# Reading a minibinder's interface with a TRAM domain protein

Our target was a TRAM domain-containing protein from Actinomycetota, and this sequence may cover just one domain of it: MGSAYRVVVRRRGKTEKTRHDTLEGALDALQARLQELANRQRPHVERAFLREVEPGDQVAVRGELRGPRGLNAGIDVRGDGSAEAFTGRLSRQVVPREAGEDVYAALRRVAAPDGR

The site spread across several strands and their neighbouring loops. It was rich in arginine and lysine, with some acidic and hydrophobic side chains among them.

We started from a minibinder of 74 residues in four helices: NIFEFLEKYGFDETTVLRILLEKGTEEDKKLAEEFLKFDEEVGDDPEGIKELEKLLEKVFRTFLDNYFIEIISQ

Co-folded model of the target and the binder:
Amino acid sequence: MGSAYRVVVRRRGKTEKTRHDTLEGALDALQARLQELANRQRPHVERAFLREVEPGDQVAVRGELRGPRGLNAGIDVRGDGSAEAFTGRLSRQVVPREAGEDVYAALRRVAAPDGR
Amino acid sequence: NIFEFLEKYGFDETTVLRILLEKGTEEDKKLAEEFLKFDEEVGDDPEGIKELEKLLEKVFRTFLDNYFIEIISQ
């Protein structure tokens, strides 16, 4: 089971997958890639009358960590550059950040074996 | 591109898949299930990734053609 963890990054229909032997290696790769992609985001799109949402409600990049025993967690990078950690695959559950914690620290906290 | 267009209306792939699974015809539910299964099975092989991307595009096209207008109009 040398590739127990998988990192999946999706942006605008393009998908990247990598395999990782350790949880920490997977988390490091996910963080590095999402930070790289967040730095290349385009300017905010203008709102249309017919139901465009604010850039902060658009998911520009989604990075997922998939691992054993049903581990599914990730980070959404939004159109305004903000980010949010989550657990789950289809029934996404937001991971609230604790005091002094950035989104990547929150992801690492819930991805740990005793994560909450 | 269809992904960028739907992104502006708040539709990421998880949202689109949930809608097809919850409200779709039997054919559209099976399409969503097919994507989820293939996404789990395909690794980092470039050809497999290209096929996955084609399948996701089909999912988004199906959503746009048959569900988007009704949902945004409510």

Every structure and binding effect I describe was computed, and none was measured. Each trial mutated the current lead, meaning the best design up to that point, and was judged against it. Mutations were always in the binder.

## The binder's fourth helix and its partners

The first trial was Ile72→Tyr, near the end of helix 4, and the target was predicted to find this variant a looser partner. Isoleucine had rested against target Arg51. Tyrosine kept that contact, reached target Leu50 and added a hydrogen bond to the Arg51 backbone. You might have expected that to help, so the contacts left the loss unexplained. The starting design remained the current lead.

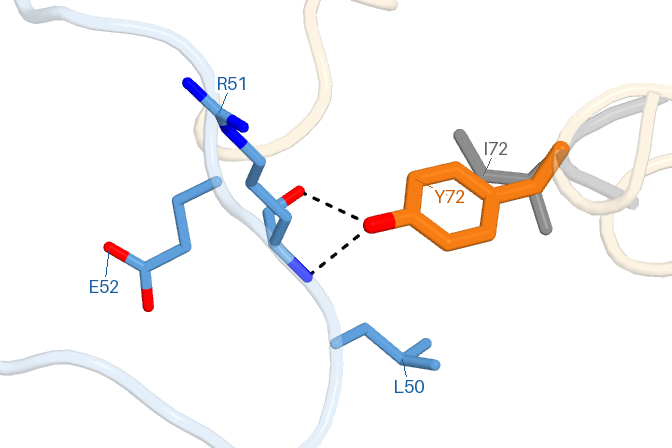
Ile72→Tyr is shown beside target Leu50, Arg51 and Glu52, with the old side chain gray, the new one orange and target residues blue. Here and below, any dashes link polar atoms that lie close in one sampled model; a bond that most other predictions lack is treated as absent in the text.

When Ile49→Gln went into the same helix, predicted affinity fell steeply. Isoleucine had lain against Thr15 and Lys17 on a target strand, whereas the variant could not be placed reliably. Threonine's methyl group and lysine's long carbon stem offer a greasy surface, and I inferred that a polar amide suited it poorly.

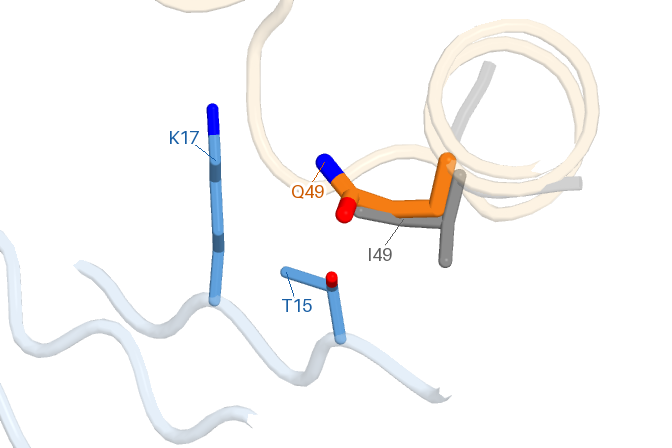
Ile49→Gln is shown with target Thr15 and Lys17.

With Leu52→Ala, one turn along, the modelled grip loosened. Leucine had only grazed target Arg10, Thr15 and Lys17, and alanine made no lasting contact. Helix 1 also changed partners, losing the salt bridge from binder Glu7 to target Arg12 and a backbone hydrogen bond to target Val53. Perhaps even this marginal side chain influenced how the whole binder sat.

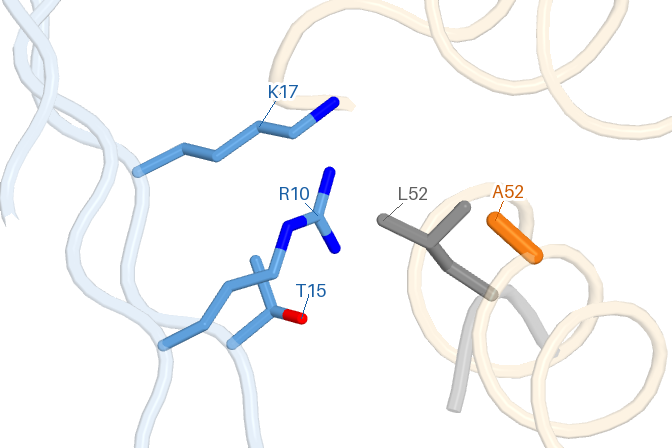
Leu52→Ala is shown with target Arg10, Thr15 and Lys17.

## Contacts across the target's strands and loops

The next trial paired Lys8→Arg in helix 1 with Glu53→Met in helix 4, and the prediction was that they weakened binding greatly. Lys8 had touched target Glu52 and shared a backbone hydrogen bond with target Val53. Binder Glu53 had leaned on target Lys14 and hydrogen-bonded to the backbone of target Thr15. No dependable arrangement emerged for the variant. Methionine would be a poor replacement in that hydrogen bond, but this trial could not divide the blame.

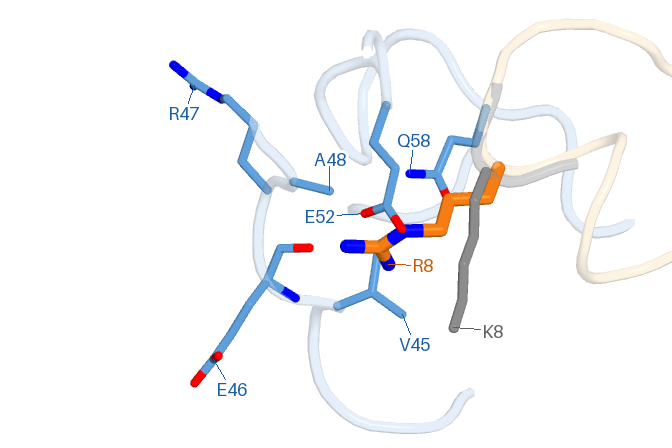
Lys8→Arg is overlaid on the earlier design's pose, near target Glu46, Glu52 and Gln58.

With Asp39→Gln engineered into helix 3, the target was expected to find the binder a far looser partner. Consider what that aspartate had been doing: it formed salt bridges with target Arg10, Lys17, Arg66 and Arg89. Glutamine can make hydrogen bonds but has no charge to offer such a cluster, which probably explained why the variant found no convincing position.

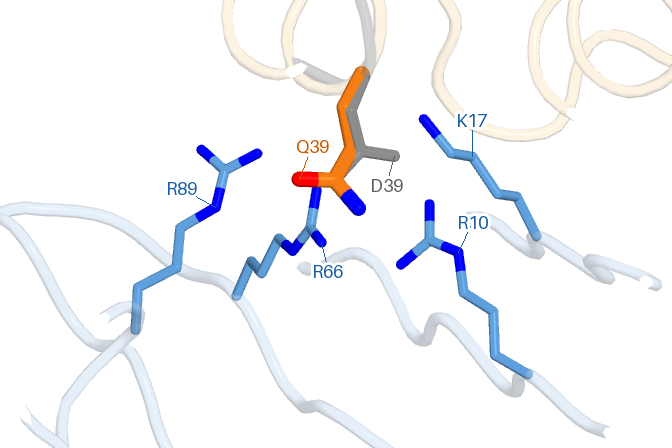
Asp39→Gln is overlaid on the earlier design's pose, among target Arg10, Lys17, Arg66 and Arg89.

When Leu52→Thr and Ile72→Asp went in together, computed affinity dropped sharply. Leucine's light touch on the target strands and isoleucine's packing against target Arg51 gave way to an uncertain complex. Both mutations removed hydrophobic surface from helix 4, and both introduced residues less comfortable in a helix. Either might have been responsible.

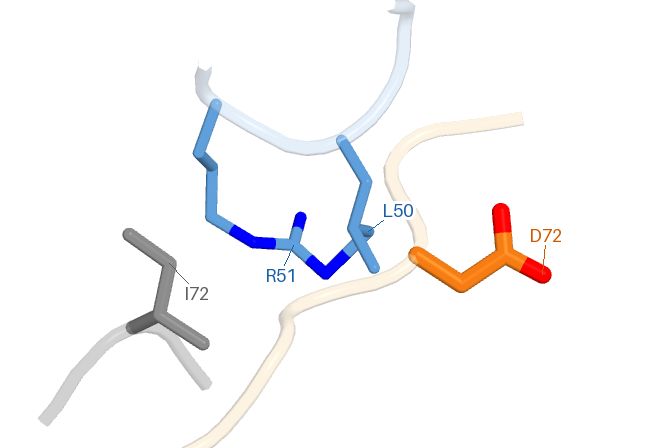
Ile72→Asp is overlaid on the earlier design's pose, beside target Leu50 and Arg51.

## The first helices and the loops they faced

The predicted grip of the Glu7→Asn variant loosened. This helix 1 glutamate had formed a salt bridge with target Arg12 and rested against target Val59. Asparagine offered only a hydrogen bond to the Val59 backbone, apparently too little in exchange. We were still working from the starting design.

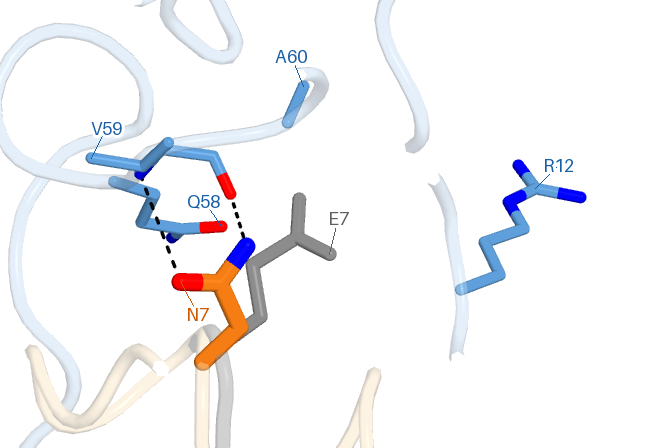
Glu7→Asn is shown with target Arg12, Gln58, Val59 and Ala60.

For Arg18→Tyr in helix 2, the forecast was stronger binding, and this variant became the current lead. Arginine had packed against target Leu90 and hydrogen-bonded to its backbone, while tyrosine merely brushed Leu90 and Ser91. Meanwhile, binder Glu7 traded its salt bridge for hydrogen bonds to the backbones of target Arg12 and Val59, and binder Lys8 left target Val53 for Glu46. The local contacts did not explain the gain, though removing a positive charge near so basic a surface may have helped.

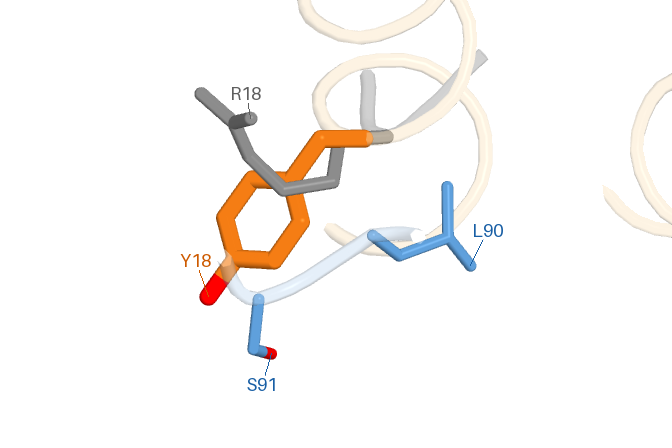
Arg18→Tyr is shown with target Leu90 and Ser91.

With Tyr18 carried forward, engineering in Phe3→Asn and Glu40→Arg gave the target a looser predicted partner. In helix 1, phenylalanine had covered target Arg12 and Gly13, but asparagine reached only Gly13. In helix 3, glutamate's salt bridge to target Arg89 disappeared, and the new arginine scarcely met target Arg6. Lost packing, reversed charge or both could have outweighed the contacts gained elsewhere.

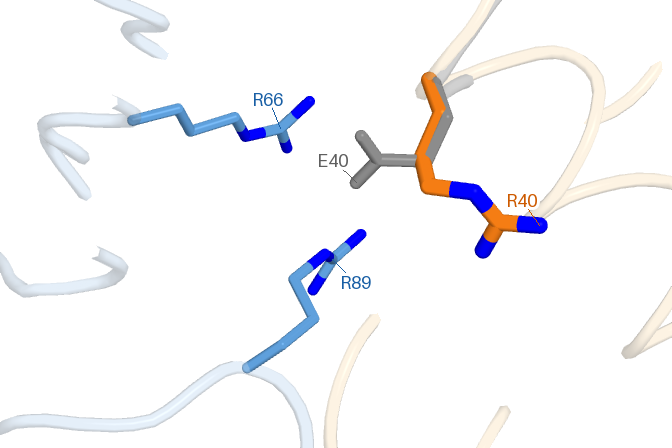
Glu40→Arg is shown with target Arg66 and Arg89.

When Glu7→Arg went into the current lead, modelled affinity fell. Arginine hydrogen-bonded to the backbones of target Val59 and Ala60, but glutamate's bond to the backbone of target Arg12 was gone. So was the salt bridge between binder Glu13 and target Arg10. I suspected that an added positive charge was unwelcome near those arginines.

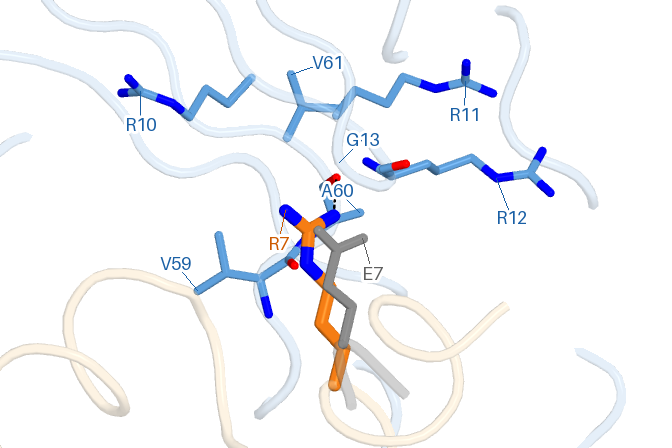
Glu7→Arg is shown with target residues including Arg10, Arg12, Val59 and Ala60.

With Glu7→Ala and Lys8→Arg together, the computed grip tightened, and both joined Tyr18 in the current lead. Alanine gave up glutamate's hydrogen bonds and only skimmed target Val53, Gln58 and Val59. Where lysine had paired with target Glu46, arginine formed a salt bridge with target Glu52, lay against Gln58 and restored the backbone bond to Val53. Binder Tyr9 also regained its contact with target Glu52. A small neighbour may have let arginine settle, although this trial alone could not assign the credit.

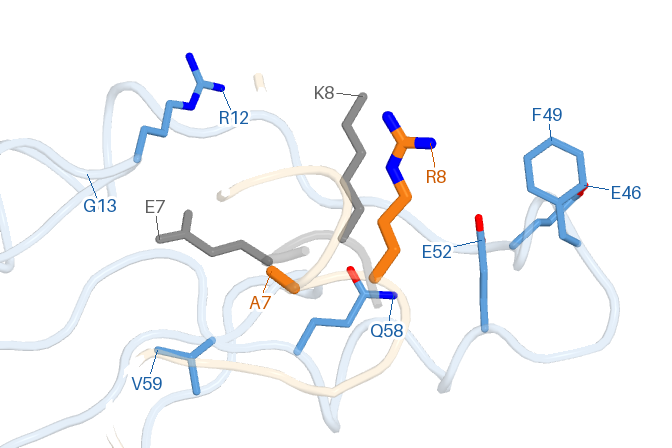
Glu7→Ala and Lys8→Arg are shown with target residues including Glu46, Glu52, Gln58 and Val59.

Next door, Tyr9→Trp was predicted to leave binding about unchanged. Both rings lay against target Arg51 and Glu52, suggesting that either aromatic face would serve and that the larger one added little. The current lead kept its tyrosine.

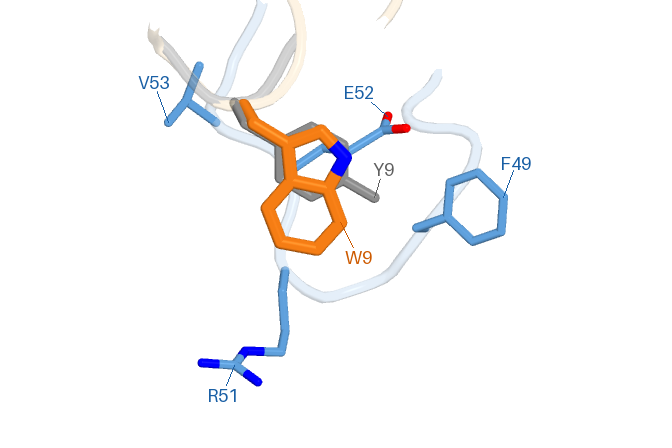
Tyr9→Trp is shown with target Phe49, Arg51, Glu52 and Val53.

## Around target Arg10 and the Glu52 loop

Once Leu52→Lys was engineered into helix 4, the target was predicted to find the binder a much looser partner. Leucine had sat just within reach of target Arg10, Thr15 and Lys17, and the lysine variant had no trustworthy placement. Repulsion seemed the likely cause, since the mutation brought a positive charge toward residues that were already positive.

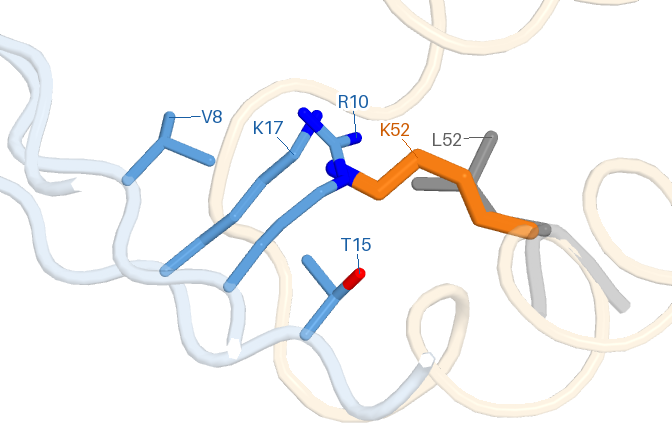
Leu52→Lys is overlaid on the earlier design's pose, near target Val8, Arg10, Thr15 and Lys17.

Putting Arg8→Lys and Ile72→Val into the binder sent predicted affinity down a long way. Lysine still touched target Glu52 and kept the backbone bond to target Val53, but lost the Glu52 salt bridge and the packing against Gln58. Valine preserved isoleucine's backbone hydrogen bond to target Arg51. Those modest changes did not fully account for so large a drop.

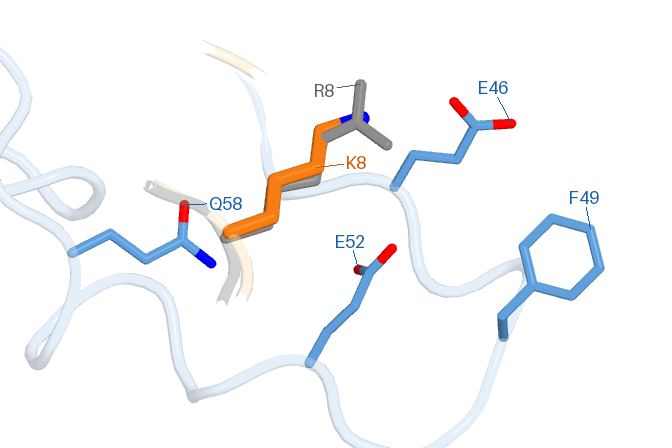
Arg8→Lys is shown with target Glu46, Phe49, Glu52 and Gln58.

The modelled grip of the variant carrying Phe3→Asn and Ile49→Trp loosened drastically, and its position on the target was unresolved. The pair altered two packing sites, one at target Arg12 and Gly13 and the other at target Thr15 and Lys17. Asparagine removed a ring from the first, and tryptophan may have crowded the second, but neither was tested alone.

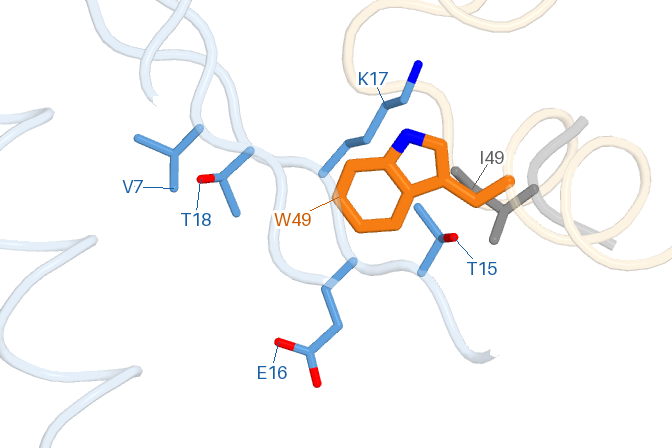
Ile49→Trp is overlaid on the earlier design's pose, near target residues including Thr15, Glu16 and Lys17.

For Phe35→Arg with Leu36→Phe in helix 3, the expectation was much weaker binding. Phe35 had made glancing contact with target Arg10, and Leu36 had nestled against target Leu90. With no reliable complex to inspect, I could only suggest charge repulsion at the first position, excess bulk at the second, or a disturbance of the binder's own fold.

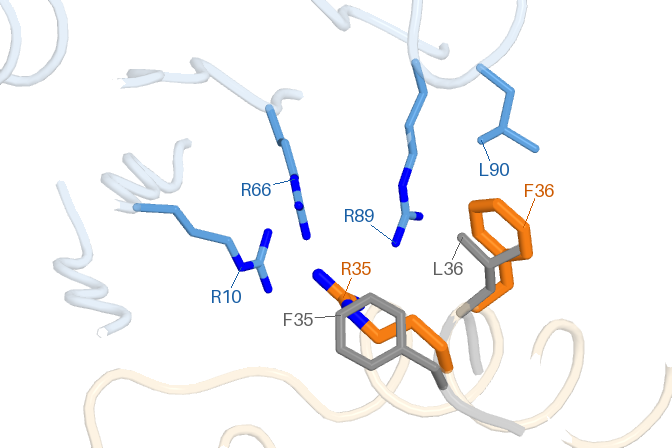
Phe35→Arg and Leu36→Phe are overlaid on the earlier design's pose, with target Arg10, Arg66, Arg89 and Leu90.

Engineered in alone, Arg8→Lys made the binder a looser partner in the prediction. Lysine retained the contacts with target Glu52, Val53 and Gln58, but its salt bridge went to target Glu46 instead of Glu52. This isolated a contribution from arginine, whose broad charged tip may have fitted Glu52 better. The loss was also smaller than when Ile72→Val came along, implying that valine had carried its own cost.

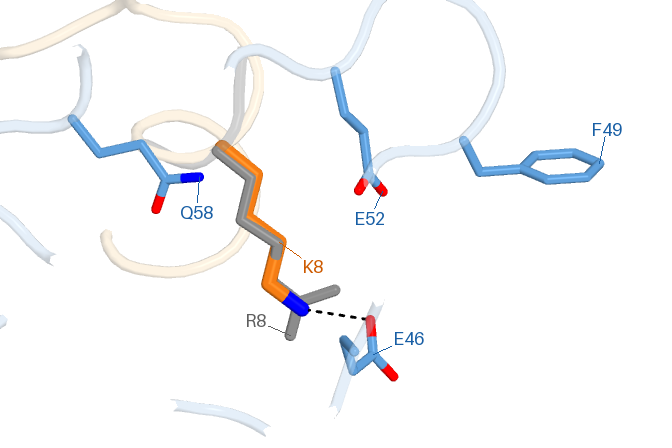
The single mutation Arg8→Lys is shown beside target Glu46, Phe49, Glu52 and Gln58.

When Leu52→Asp went into helix 4, predicted affinity rose, and the variant became the current lead. Leucine's faint contacts gave way to a salt bridge with target Arg10. Nearby, binder Asp39 lost its salt bridge to target Lys17 but gained a backbone hydrogen bond to target Arg66. Recall that alanine here had fared worse and lysine far worse, as had threonine in a double mutation. The series suggested that negative charge was what helped, since merely shrinking the side chain had not.

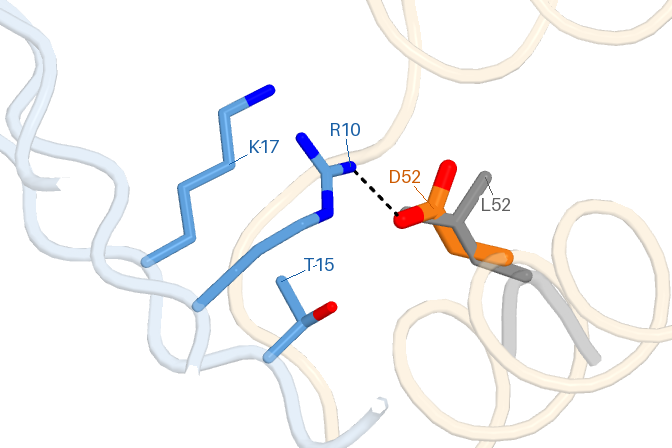
Leu52→Asp is shown with target Arg10, Thr15 and Lys17.

With Asp12→Thr, in the loop between helices 1 and 2, the computed grip slackened. Aspartate had formed a salt bridge with target Arg62 while sitting close to the like charge of target Asp76. Threonine kept only the packing against target Val59, and binder Thr14 lost touch with target Arg92. The salt bridge was apparently worth more than any relief from repulsion, so Asp12 stayed.

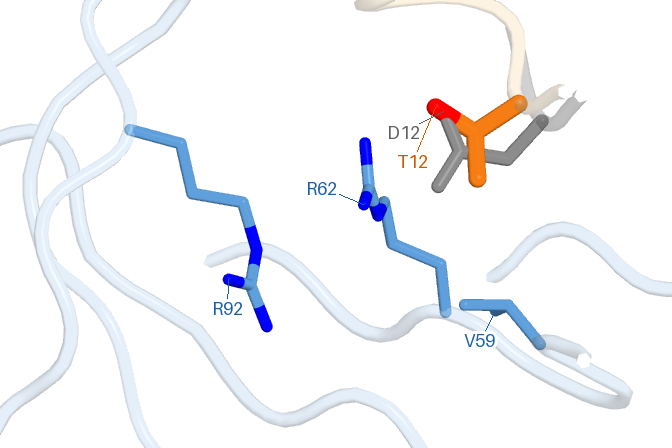
Asp12→Thr is shown with target Val59, Arg62 and Arg92.

## The interface as a whole

The best design overall carried Glu7→Ala, Lys8→Arg, Arg18→Tyr and Leu52→Asp. It was predicted to bind far better than the start, and its interface was modelled with confidence.

Here is its sequence: NIFEFLARYGFDETTVLYILLEKGTEEDKKLAEEFLKFDEEVGDDPEGIKEDEKLLEKVFRTFLDNYFIEIISQ

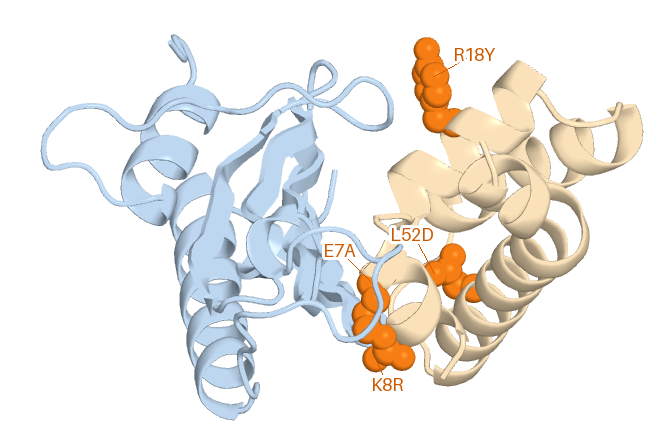
The whole final complex is shown with the target pale blue, the binder pale orange and the side chains that differ from the start as orange spheres.

So what did this target want? Above all, the predictions favored acidic side chains facing its arginines. Binder Asp39 met target Arg10, Arg66 and Arg89, binder Asp52 also met Arg10, and binder Asp12 met target Arg62. Each was supported by a single mutation. Binder Glu4, Glu13, Glu40 and Asp44 made further salt bridges, though none was tested alone.

The predictions also favored local exceptions. Binder position 8, facing target Glu52, preferred arginine to lysine when alanine sat at 7. Isoleucine suited position 49, against target Thr15 and Lys17, and position 72, against target Arg51. Position 9 accepted tyrosine or tryptophan, and position 18 did better with tyrosine than arginine. Binder Phe3, Leu36 and Glu53 looked worth keeping, although that evidence came only from paired mutations.

What the predictions discouraged was neutralizing the aspartates at 12 and 39, putting positive charge at 7 or 52, and replacing the hydrophobic contact at 49 with a polar amide. Extra contacts were no guarantee either, as tyrosine at 72 showed. The favored side chains were generally those that matched the charge and shape of the patch directly opposite.